A nanobody against ribosome maturation factor RimM

The starting design is a 113-residue nanobody that sits with all three of its CDR loops against ribosome maturation factor RimM from Flavobacteriales. Every structure described here is a computed model, and every outcome is a prediction rather than a measurement.

Target sequence: MEGYFQLGYIKKKHGFKGAVVLFLDTDNPSYYESINVLFVNDSDTTVLPYFISSNKKLKSNEWILNFEDVSSEEQSSRLIGKAVFLPENMLPSLNPEQFYYHEIIGYKAIDSASSGDMIVLDVIDRPLQPLIRVKNIETEKTSLIPLVDHFIKNIDKKSRMIELCAHPDLYTI

Starting binder: DVQLQASGGGSVQAGGSLRLSCVASQNLSSFLVVGWYRQVPGSQRERVALIAHKDLHYAGSVEGRFTISRDNAKNSIYLQMNNLKPEDSAVYYCRALGFSNYWGQGTQVTVSS

Predicted starting complex, target first:
Amino acid sequence: MEGYFQLGYIKKKHGFKGAVVLFLDTDNPSYYESINVLFVNDSDTTVLPYFISSNKKLKSNEWILNFEDVSSEEQSSRLIGKAVFLPENMLPSLNPEQFYYHEIIGYKAIDSASSGDMIVLDVIDRPLQPLIRVKNIETEKTSLIPLVDHFIKNIDKKSRMIELCAHPDLYTI
Amino acid sequence: DVQLQASGGGSVQAGGSLRLSCVASQNLSSFLVVGWYRQVPGSQRERVALIAHKDLHYAGSVEGRFTISRDNAKNSIYLQMNNLKPEDSAVYYCRALGFSNYWGQGTQVTVSS
């Protein structure tokens, strides 16, 4: 889904008046607790907005939701198993480093402590210390670099580049 | 709090046009969905037109006649209503949603035959 990230999916019905259980596939479900709209998969390439009328935590990663205009078991049954998305720009409301998580995947990474240019493969979202996985373009070796302020010199969105100054030992295996 | 101020309603003959405006008191670009609803007395508010992220959605009864747009620099949402029909008569409300959910107070549109 272009321009969206998947938050989770509709796991099952809850009751007979249109409520559903949302499974949240995120390490930080409480961040999204106040959202009033979700985008539910309509086809392979399209989503539709559904407006939340009530939200009750069932478990840390499961919510009981009601949507406006979904008030019967027949209506809620059509949602079961569907993927749930939010626009990528919702991520910029996190702290500065979290604001760029999904955006920096695929960026060029450079560090004077590394023997060559790297590419960001993935971001490991951990509550206390997020990590990025980088691959050296020539050697194809991968390294895990903590996303902490003193390891990051610069992030340039226009050139799609992150400049690091990490500890050299992080690049040796 | 964000305040939404809707305007541009009025009386018009069938076949006429009106343009509704909704001005937000704060940054409109922070909302995921903006749009227009309408309500006739005794009925629920119905969706008329939405801008949901990058996609436009219209009620079938207004598709081809109404155009929703927004101007983030002016914090404004617009509804251009062409070829108006008596059944378009209603109070029109603007709405903005994301982490918050705000409604405007509405503007009356009356279409006479």
């Amino acid at each position: 889904m272009e321009g969206y990230f998947q938050l989770g999916y509709i796991k099952k019905k809850h009751g007979f008046k249109g409520a559903v259980v949302l499974f949240l596939d995120t390490d930080n479900p409480s961040y999204y607790e106040s959202i009033n709209v979700l985008f539910v998969n309509d086809s392979d390439t399209t989503v539709l907005p559904y407006f939340i009328s009530s939200n009750k935590k069932l478990k840390s990663n499961e919510w009981i939701l009601n949507f406006e205009d979904v008030s019967s078991e027949e209506q809620s049954s059509r949602l079961i198993g569907k993927a749930v998305f939010l626009p990528e720009n919702m991520l910029p409301s996190l702290n500065p480093e979290q604001f760029y998580y999904h955006e920096i995947i695929g960026y060029k990474a450079i560090d004077s402590a590394s023997s060559g240019d790297m590419i960001v493969l993935d971001v490991i979202d951990r509550p206390l210390q997020p990590l990025i996985r980088v691959k050296n373009i020539e050697t194809e070796k991968t390294s895990l670099i903590p996303l902490v302020d003193h390891f990051i010199k610069n992030i340039d969105k226009k050139s799609r580049m992150i400049e690091l100054c990490a500890h050299p030992d992080l690049y040796t295996i | 709090d964000v305040q939404l101020q809707a305007s541009g309603g009025g009386s018009v003959q069938a076949g006429g046009s009106l343009r509704l405006s909704c001005v937000a008191s704060q940054n409109l670009s922070s909302f995921l969905v903006v749009g227009w609803y309408r309500q006739v007395p005794g009925s629920q508010r119905e969706r008329v037109a939405l801008i949901a992220h990058k996609d436009l959605h219209y009620a079938g009864s207004v598709e081809g006649r109404f155009t929703i747009s927004r101007d983030n620099a002016k914090n404004s949402i617009y509804l251009q209503m062409n070829n108006l029909k008596p059944e378009d008569s209603a109070v029109y409300y603007c709405r903005a949603l994301g982490f918050s959910n705000y409604w405007g107070q509405g503007t009356q549109v009356t279409v006479s035959s």

Residues are numbered sequentially along each chain, with no antibody numbering scheme. In CDR1, Leu32 lies against a hydrophobic patch formed by target Ile35, Val37, Phe39, Pro87 and Met90, and Val33 meets target Val37 and Phe51. In CDR2, Ala52 rests on target Phe39 and Pro49, and His53 on target Tyr4, Phe39 and Pro87. CDR3 runs past target Asn36, hydrogen bonding to it through the backbone of residues 98 to 100. Binder Arg47 and Arg95 both touch target Phe51 and form salt bridges with target Asp69 and Glu68, respectively. Each mutant is compared with its parent, the best design so far, and all mutations are in the binder.

Grafting His53Tyr and Phe99Arg onto the parent leaves its predicted grip about the same. Tyr53 gains a hydrogen bond to the backbone of target Gly3 but loses target Phe39. Arg99 gives up the phenylalanine's packing against target Tyr31, Ser34, Ile35 and Met90. A gain and a loss may be cancelling, and the parent is retained.

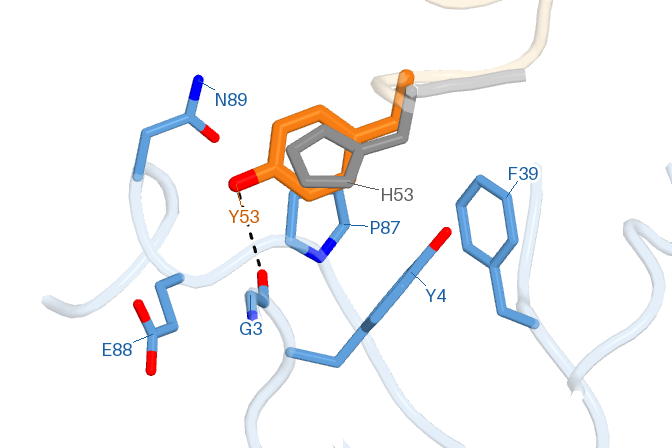
His53Tyr is shown with the old side chain in gray, the new one in orange, and target residues including Gly3, Tyr4, Phe39 and Pro87 in blue. Each close-up shows one of several predicted models, with close polar atoms joined by dashes; only those that persist from model to model count as bonds in the text.

The mutant carrying Leu32Val and Ser100Pro is predicted to underperform the parent by a wide margin. It has no reliable modelled position on the target. Proline lacks an amide hydrogen and restricts the backbone, so it may disturb the bonding to target Asn36, but the shorter side chain at 32 could also contribute.

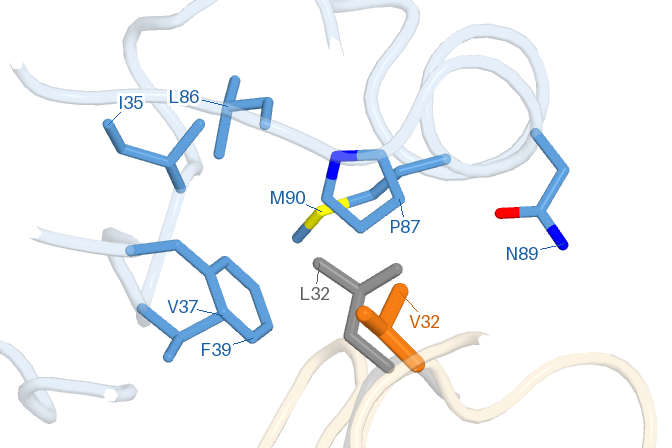
Leu32Val is shown with target Ile35, Val37, Phe39, Pro87 and Met90.

With Leu97Asp and Phe99Trp, the binder is expected to bind more readily. Leu97 touches only target Phe51, whereas Asp97 also reaches target Val37 and hydrogen bonds to target Asn36. Trp99 still covers target Ser34, Ile35 and Met90, though not Tyr31. Elsewhere, binder Asp55 gains a hydrogen bond to target Tyr4, while binder Gly98 and Ser100 each lose one to Asn36. Neither mutation can be credited alone, and both pass into the new parent.

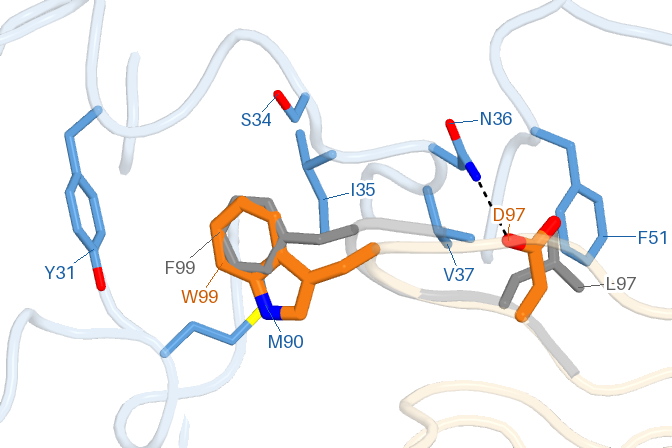
Leu97Asp and Phe99Trp are shown with target Ser34, Ile35, Asn36, Val37, Phe51 and Met90.

The next change is Gly98Leu, and the computed hold on the target is far looser. The glycine's main-chain hydrogen bond with target Asn36 gives way to glancing contacts with Asn36 and Met90 of the target. The binder shifts, and its Trp99 loses Met90. The loop apparently cannot house this side chain and stay in place.

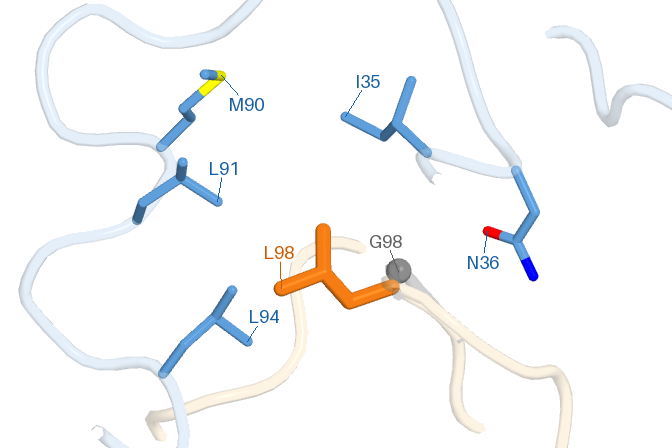
Gly98Leu is shown near target Ile35, Asn36 and Met90, with the old binder laid onto the new pose.

The Leu32Pro and Val33Pro double mutant is predicted to form a much less tight complex than the parent. The original residues cover target Ile35, Val37, Phe51, Pro87 and Met90 between them, and no dependable arrangement emerges for the mutant. Two consecutive prolines probably distort the stretch of CDR1 that faces this surface.

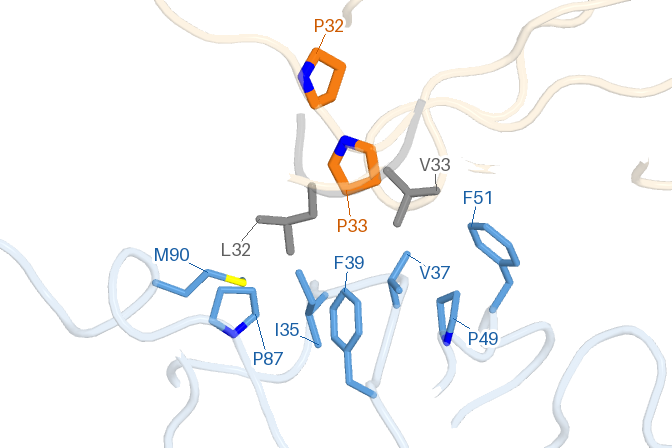
Leu32Pro and Val33Pro are laid onto the parent's pose beside target Ile35, Val37, Phe39, Phe51 and Met90.

The binder is changed by His53Leu, and a large impairment of predicted binding follows. Leucine keeps target Tyr4 and reaches Gly3 but loses Pro87, while binder Ala52 comes away from target Pro49. These modest differences do not fully explain so large a drop, although they suggest that a flat ring with a polar edge suits this site better than a branched aliphatic group.

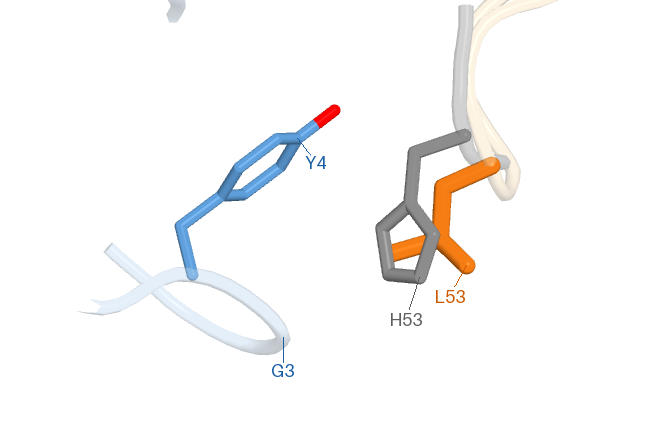
His53Leu is shown with target Gly3 and Tyr4, with the old binder laid onto the new pose.

Introducing Leu32Phe and Arg95Lys into the parent loosens its modelled grip. Phe32 covers more of the hydrophobic patch, adding target Val37, Phe39 and Leu86. Lys95, however, makes no lasting contact, where arginine lies on target Phe51 and pairs with Glu68. Lysine keeps the charge but lacks the reach and flat face of the guanidinium group. That is a plausible cause, though neither mutation is tested alone.

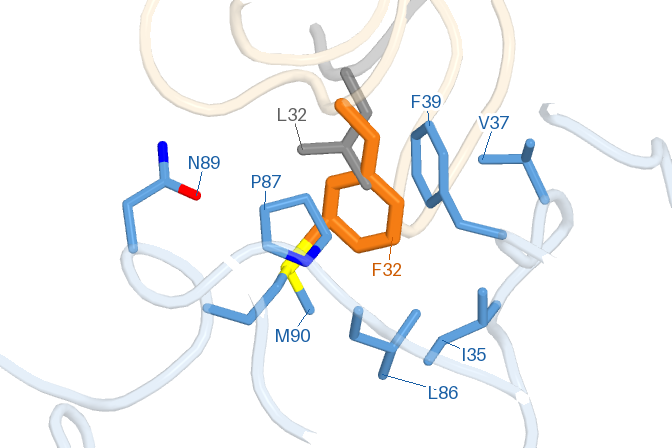
Leu32Phe is shown with target Ile35, Val37, Phe39, Leu86, Pro87 and Met90.

The pairing of Leu50Phe with Gly98Arg falls far short of the parent in predicted binding. In the parent, Leu50 touches target Phe51 and Gly98 bonds to the backbone of target Asn36. The mutant cannot be placed with confidence. Both mutations add bulk where the chains already meet, so crowding is a reasonable inference.

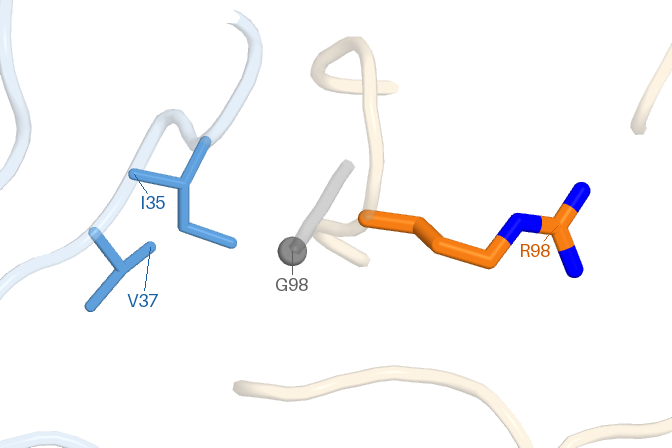
Gly98Arg is laid onto the parent's pose beside target Ile35 and Val37.

Given His53Tyr alone, the binder is now predicted to bind more readily. Tyrosine keeps the histidine's contacts with target Tyr4 and Pro87, adds Gly3 and Phe39, and hydrogen bonds to the Gly3 backbone. A longer aromatic side chain with a polar tip seems to serve both the hydrophobic surface and the main chain beside it. This hints that Phe99Arg masks a benefit in the first mutant, although the parents differ. Tyr53 is carried forward.

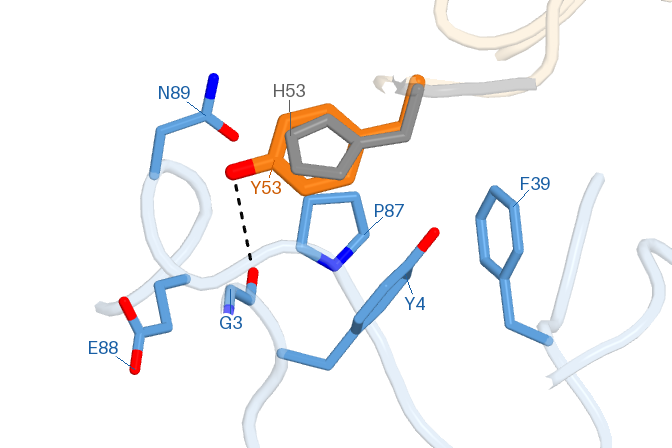
His53Tyr is shown with target Gly3, Tyr4, Phe39 and Pro87.

When the change is Trp99Thr, the computed hold is neither clearly tighter nor looser. Threonine still touches target Ser34 and Ile35 but loses Met90 and the backbone hydrogen bond to Asn36. A large ring therefore appears dispensable at position 99 in this parent. Trp99 stays.

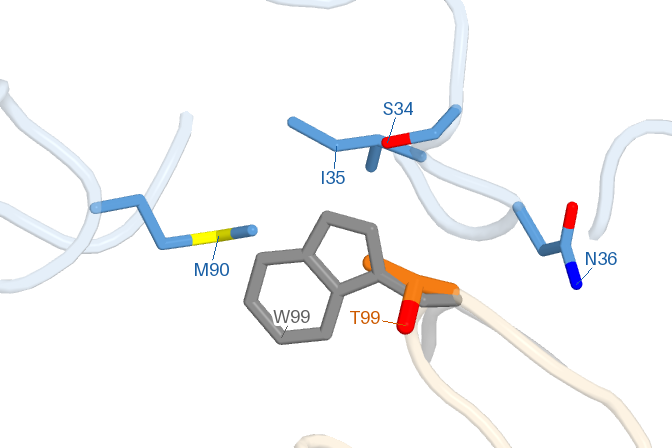
Trp99Thr is shown with target Ser34, Ile35, Asn36 and Met90.

The modelled complex of the Asn101Asp mutant is about as tight as the parent's. Asn101 only grazes target Asn36, so there is little to lose. Aspartate brings a negative charge near target Glu68, but any repulsion seems mild or offset by small adjustments, such as a new contact between binder Trp99 and target Tyr32. The mutation is not kept.

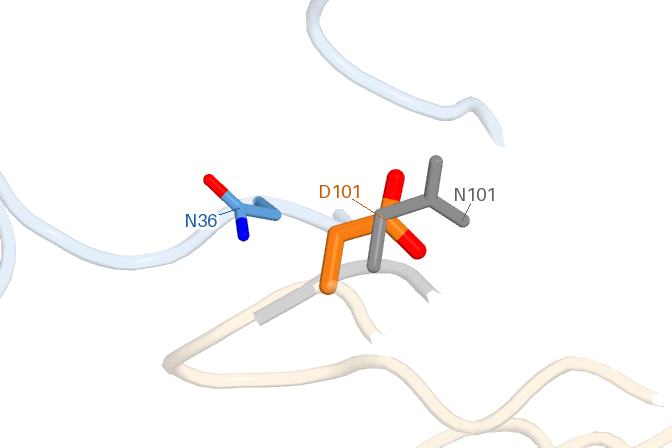
Asn101Asp is shown with target Asn36.

The binder is next altered by Gly98Ala, and predicted binding is severely impaired. The main-chain hydrogen bond with target Asn36 survives. Binder Leu32 trades target Ile35 for Val37, and binder Asp97 loses Val37, but these shifts hardly account for the result. Glycine may allow a backbone conformation or a closeness of approach that even a methyl group makes costly.

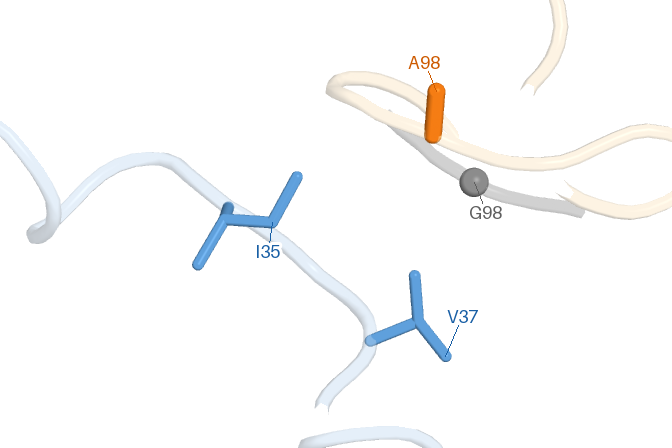
Gly98Ala is shown with target Ile35 and Val37.

Grafting Leu32Thr and Asp97Leu onto the parent improves its predicted grip. Leu32 in this parent touches target Ile35 and Met90, whereas the smaller, beta-branched threonine meets Val37, Phe39, Pro87 and Met90. The restored Leu97 lies against target Asn36 and Phe51 without the aspartate's hydrogen bond. Binder Gly98 regains its second bond to Asn36, and Trp99 reaches target Tyr31 and Tyr32. The loops may be seating better together, though the two contributions cannot be separated. Both mutations are carried forward.

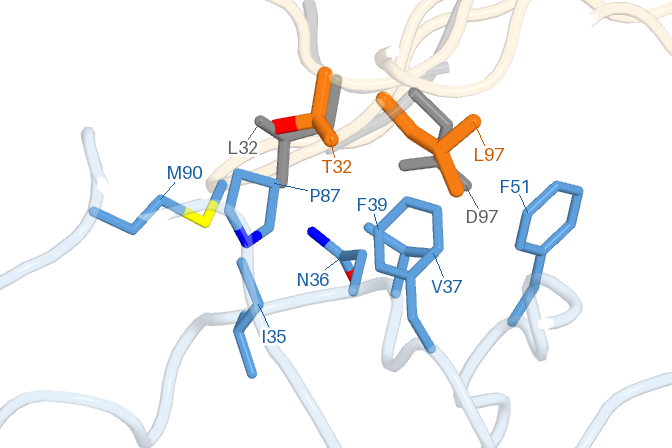
Leu32Thr and Asp97Leu are shown with target Asn36, Val37, Phe39, Phe51, Pro87 and Met90.

The combination of Thr32Glu and Asn101His is computed to underperform the parent greatly. No trustworthy complex is available for comparing contacts. Thr32 faces hydrophobic target side chains, where a carboxylate would probably shed water without finding a partner. An effect of His101, which replaces a residue touching target Asn36, cannot be excluded.

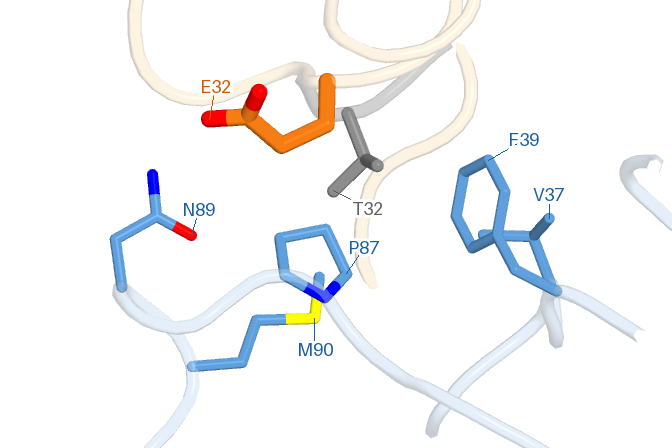
Thr32Glu is laid onto the parent's pose beside target Val37, Phe39, Pro87 and Met90.

The complex with the Ala52Lys and Tyr53Gln mutant is expected to be far weaker than the parent's. Its geometry is uncertain. The mutations put a long, charged chain where alanine fits against target Phe39 and Pro49, and remove the ring that rests on target Tyr4, Phe39 and Pro87. Either could unseat CDR2.

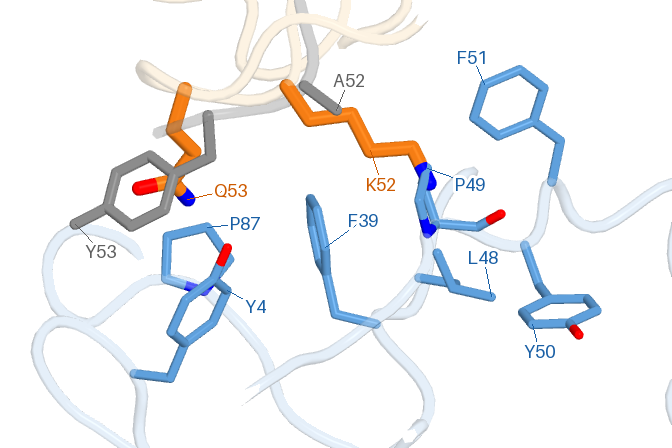
Ala52Lys and Tyr53Gln are laid onto the parent's pose beside target Tyr4, Phe39, Pro49 and Pro87.

Changing the binder by Leu97Tyr brings a large loss of predicted binding. Leucine sits against target Asn36 and Phe51, and the tyrosine mutant finds no convincing placement. Since both leucine and aspartate are accommodated here, size is a likelier difficulty than polarity.

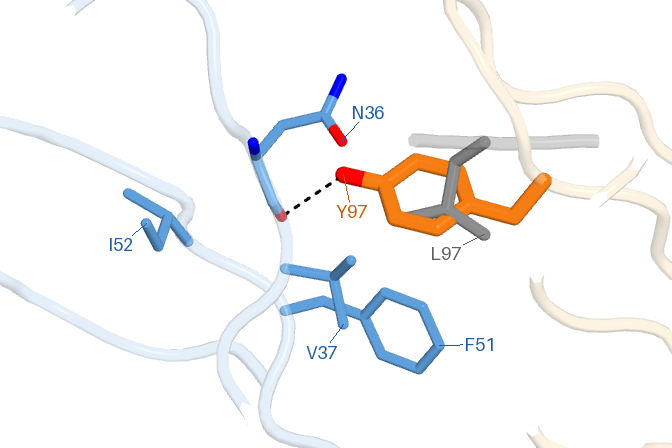
Leu97Tyr is laid onto the parent's pose beside target Asn36, Val37, Phe51 and Ile52.

Adding Asn101Arg to the parent greatly loosens its predicted grip. Arginine keeps the contact with target Asn36 and adds both a hydrogen bond to the backbone of target Ile52 and a salt bridge with target Glu68. These contacts look favorable and do not explain the outcome, which shows why added interactions alone are a poor guide to a mutant's standing.

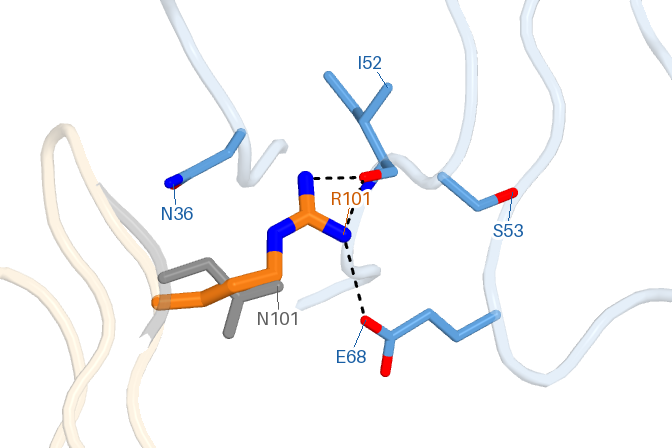
Asn101Arg is shown with target Asn36, Ile52, Ser53 and Glu68.

The best design overall carries Leu32Thr, His53Tyr and Phe99Trp, with position 97 back at its original leucine. Its interface is modelled with confidence, and it is predicted to bind far better than the starting design.

Final binder: DVQLQASGGGSVQAGGSLRLSCVASQNLSSFTVVGWYRQVPGSQRERVALIAYKDLHYAGSVEGRFTISRDNAKNSIYLQMNNLKPEDSAVYYCRALGWSNYWGQGTQVTVSS

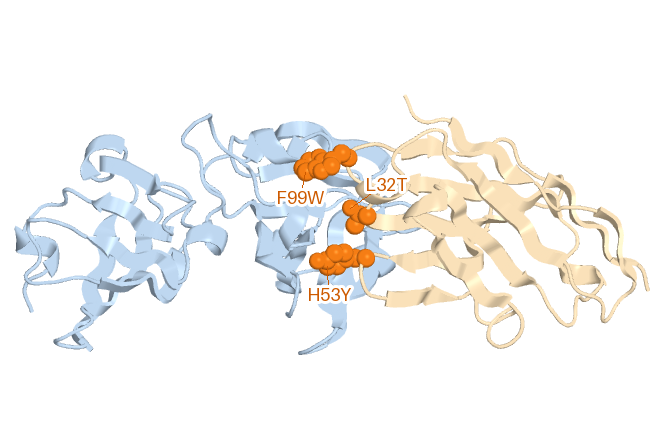
The final complex is shown with the target in pale blue, the binder in pale orange, and the side chains from Leu32Thr, His53Tyr and Phe99Trp as orange spheres.

The predictions favor a binder that covers the hydrophobic surface of target Val37, Phe39, Phe51, Pro87 and Met90 while pairing its CDR3 backbone with target Asn36. The clearest preferences in the binder are glycine at 98, where even alanine is costly, and tyrosine at 53, which combines ring packing with a hydrogen bond to target Gly3. Position 97 suits a medium side chain such as leucine or aspartate. On the less direct evidence of paired mutations, the favored choices are a compact, uncharged residue at 32, valine at 33, alanine at 52, and arginine at 95 to engage target Phe51 and Glu68. Position 99 is more forgiving, with threonine doing about as well as tryptophan, and 101 accepts asparagine or aspartate. The predictions argue against leucine at 53, tyrosine at 97, any side chain at 98 and arginine at 101, and more tentatively against prolines in the contacting loops and charges on the hydrophobic patch.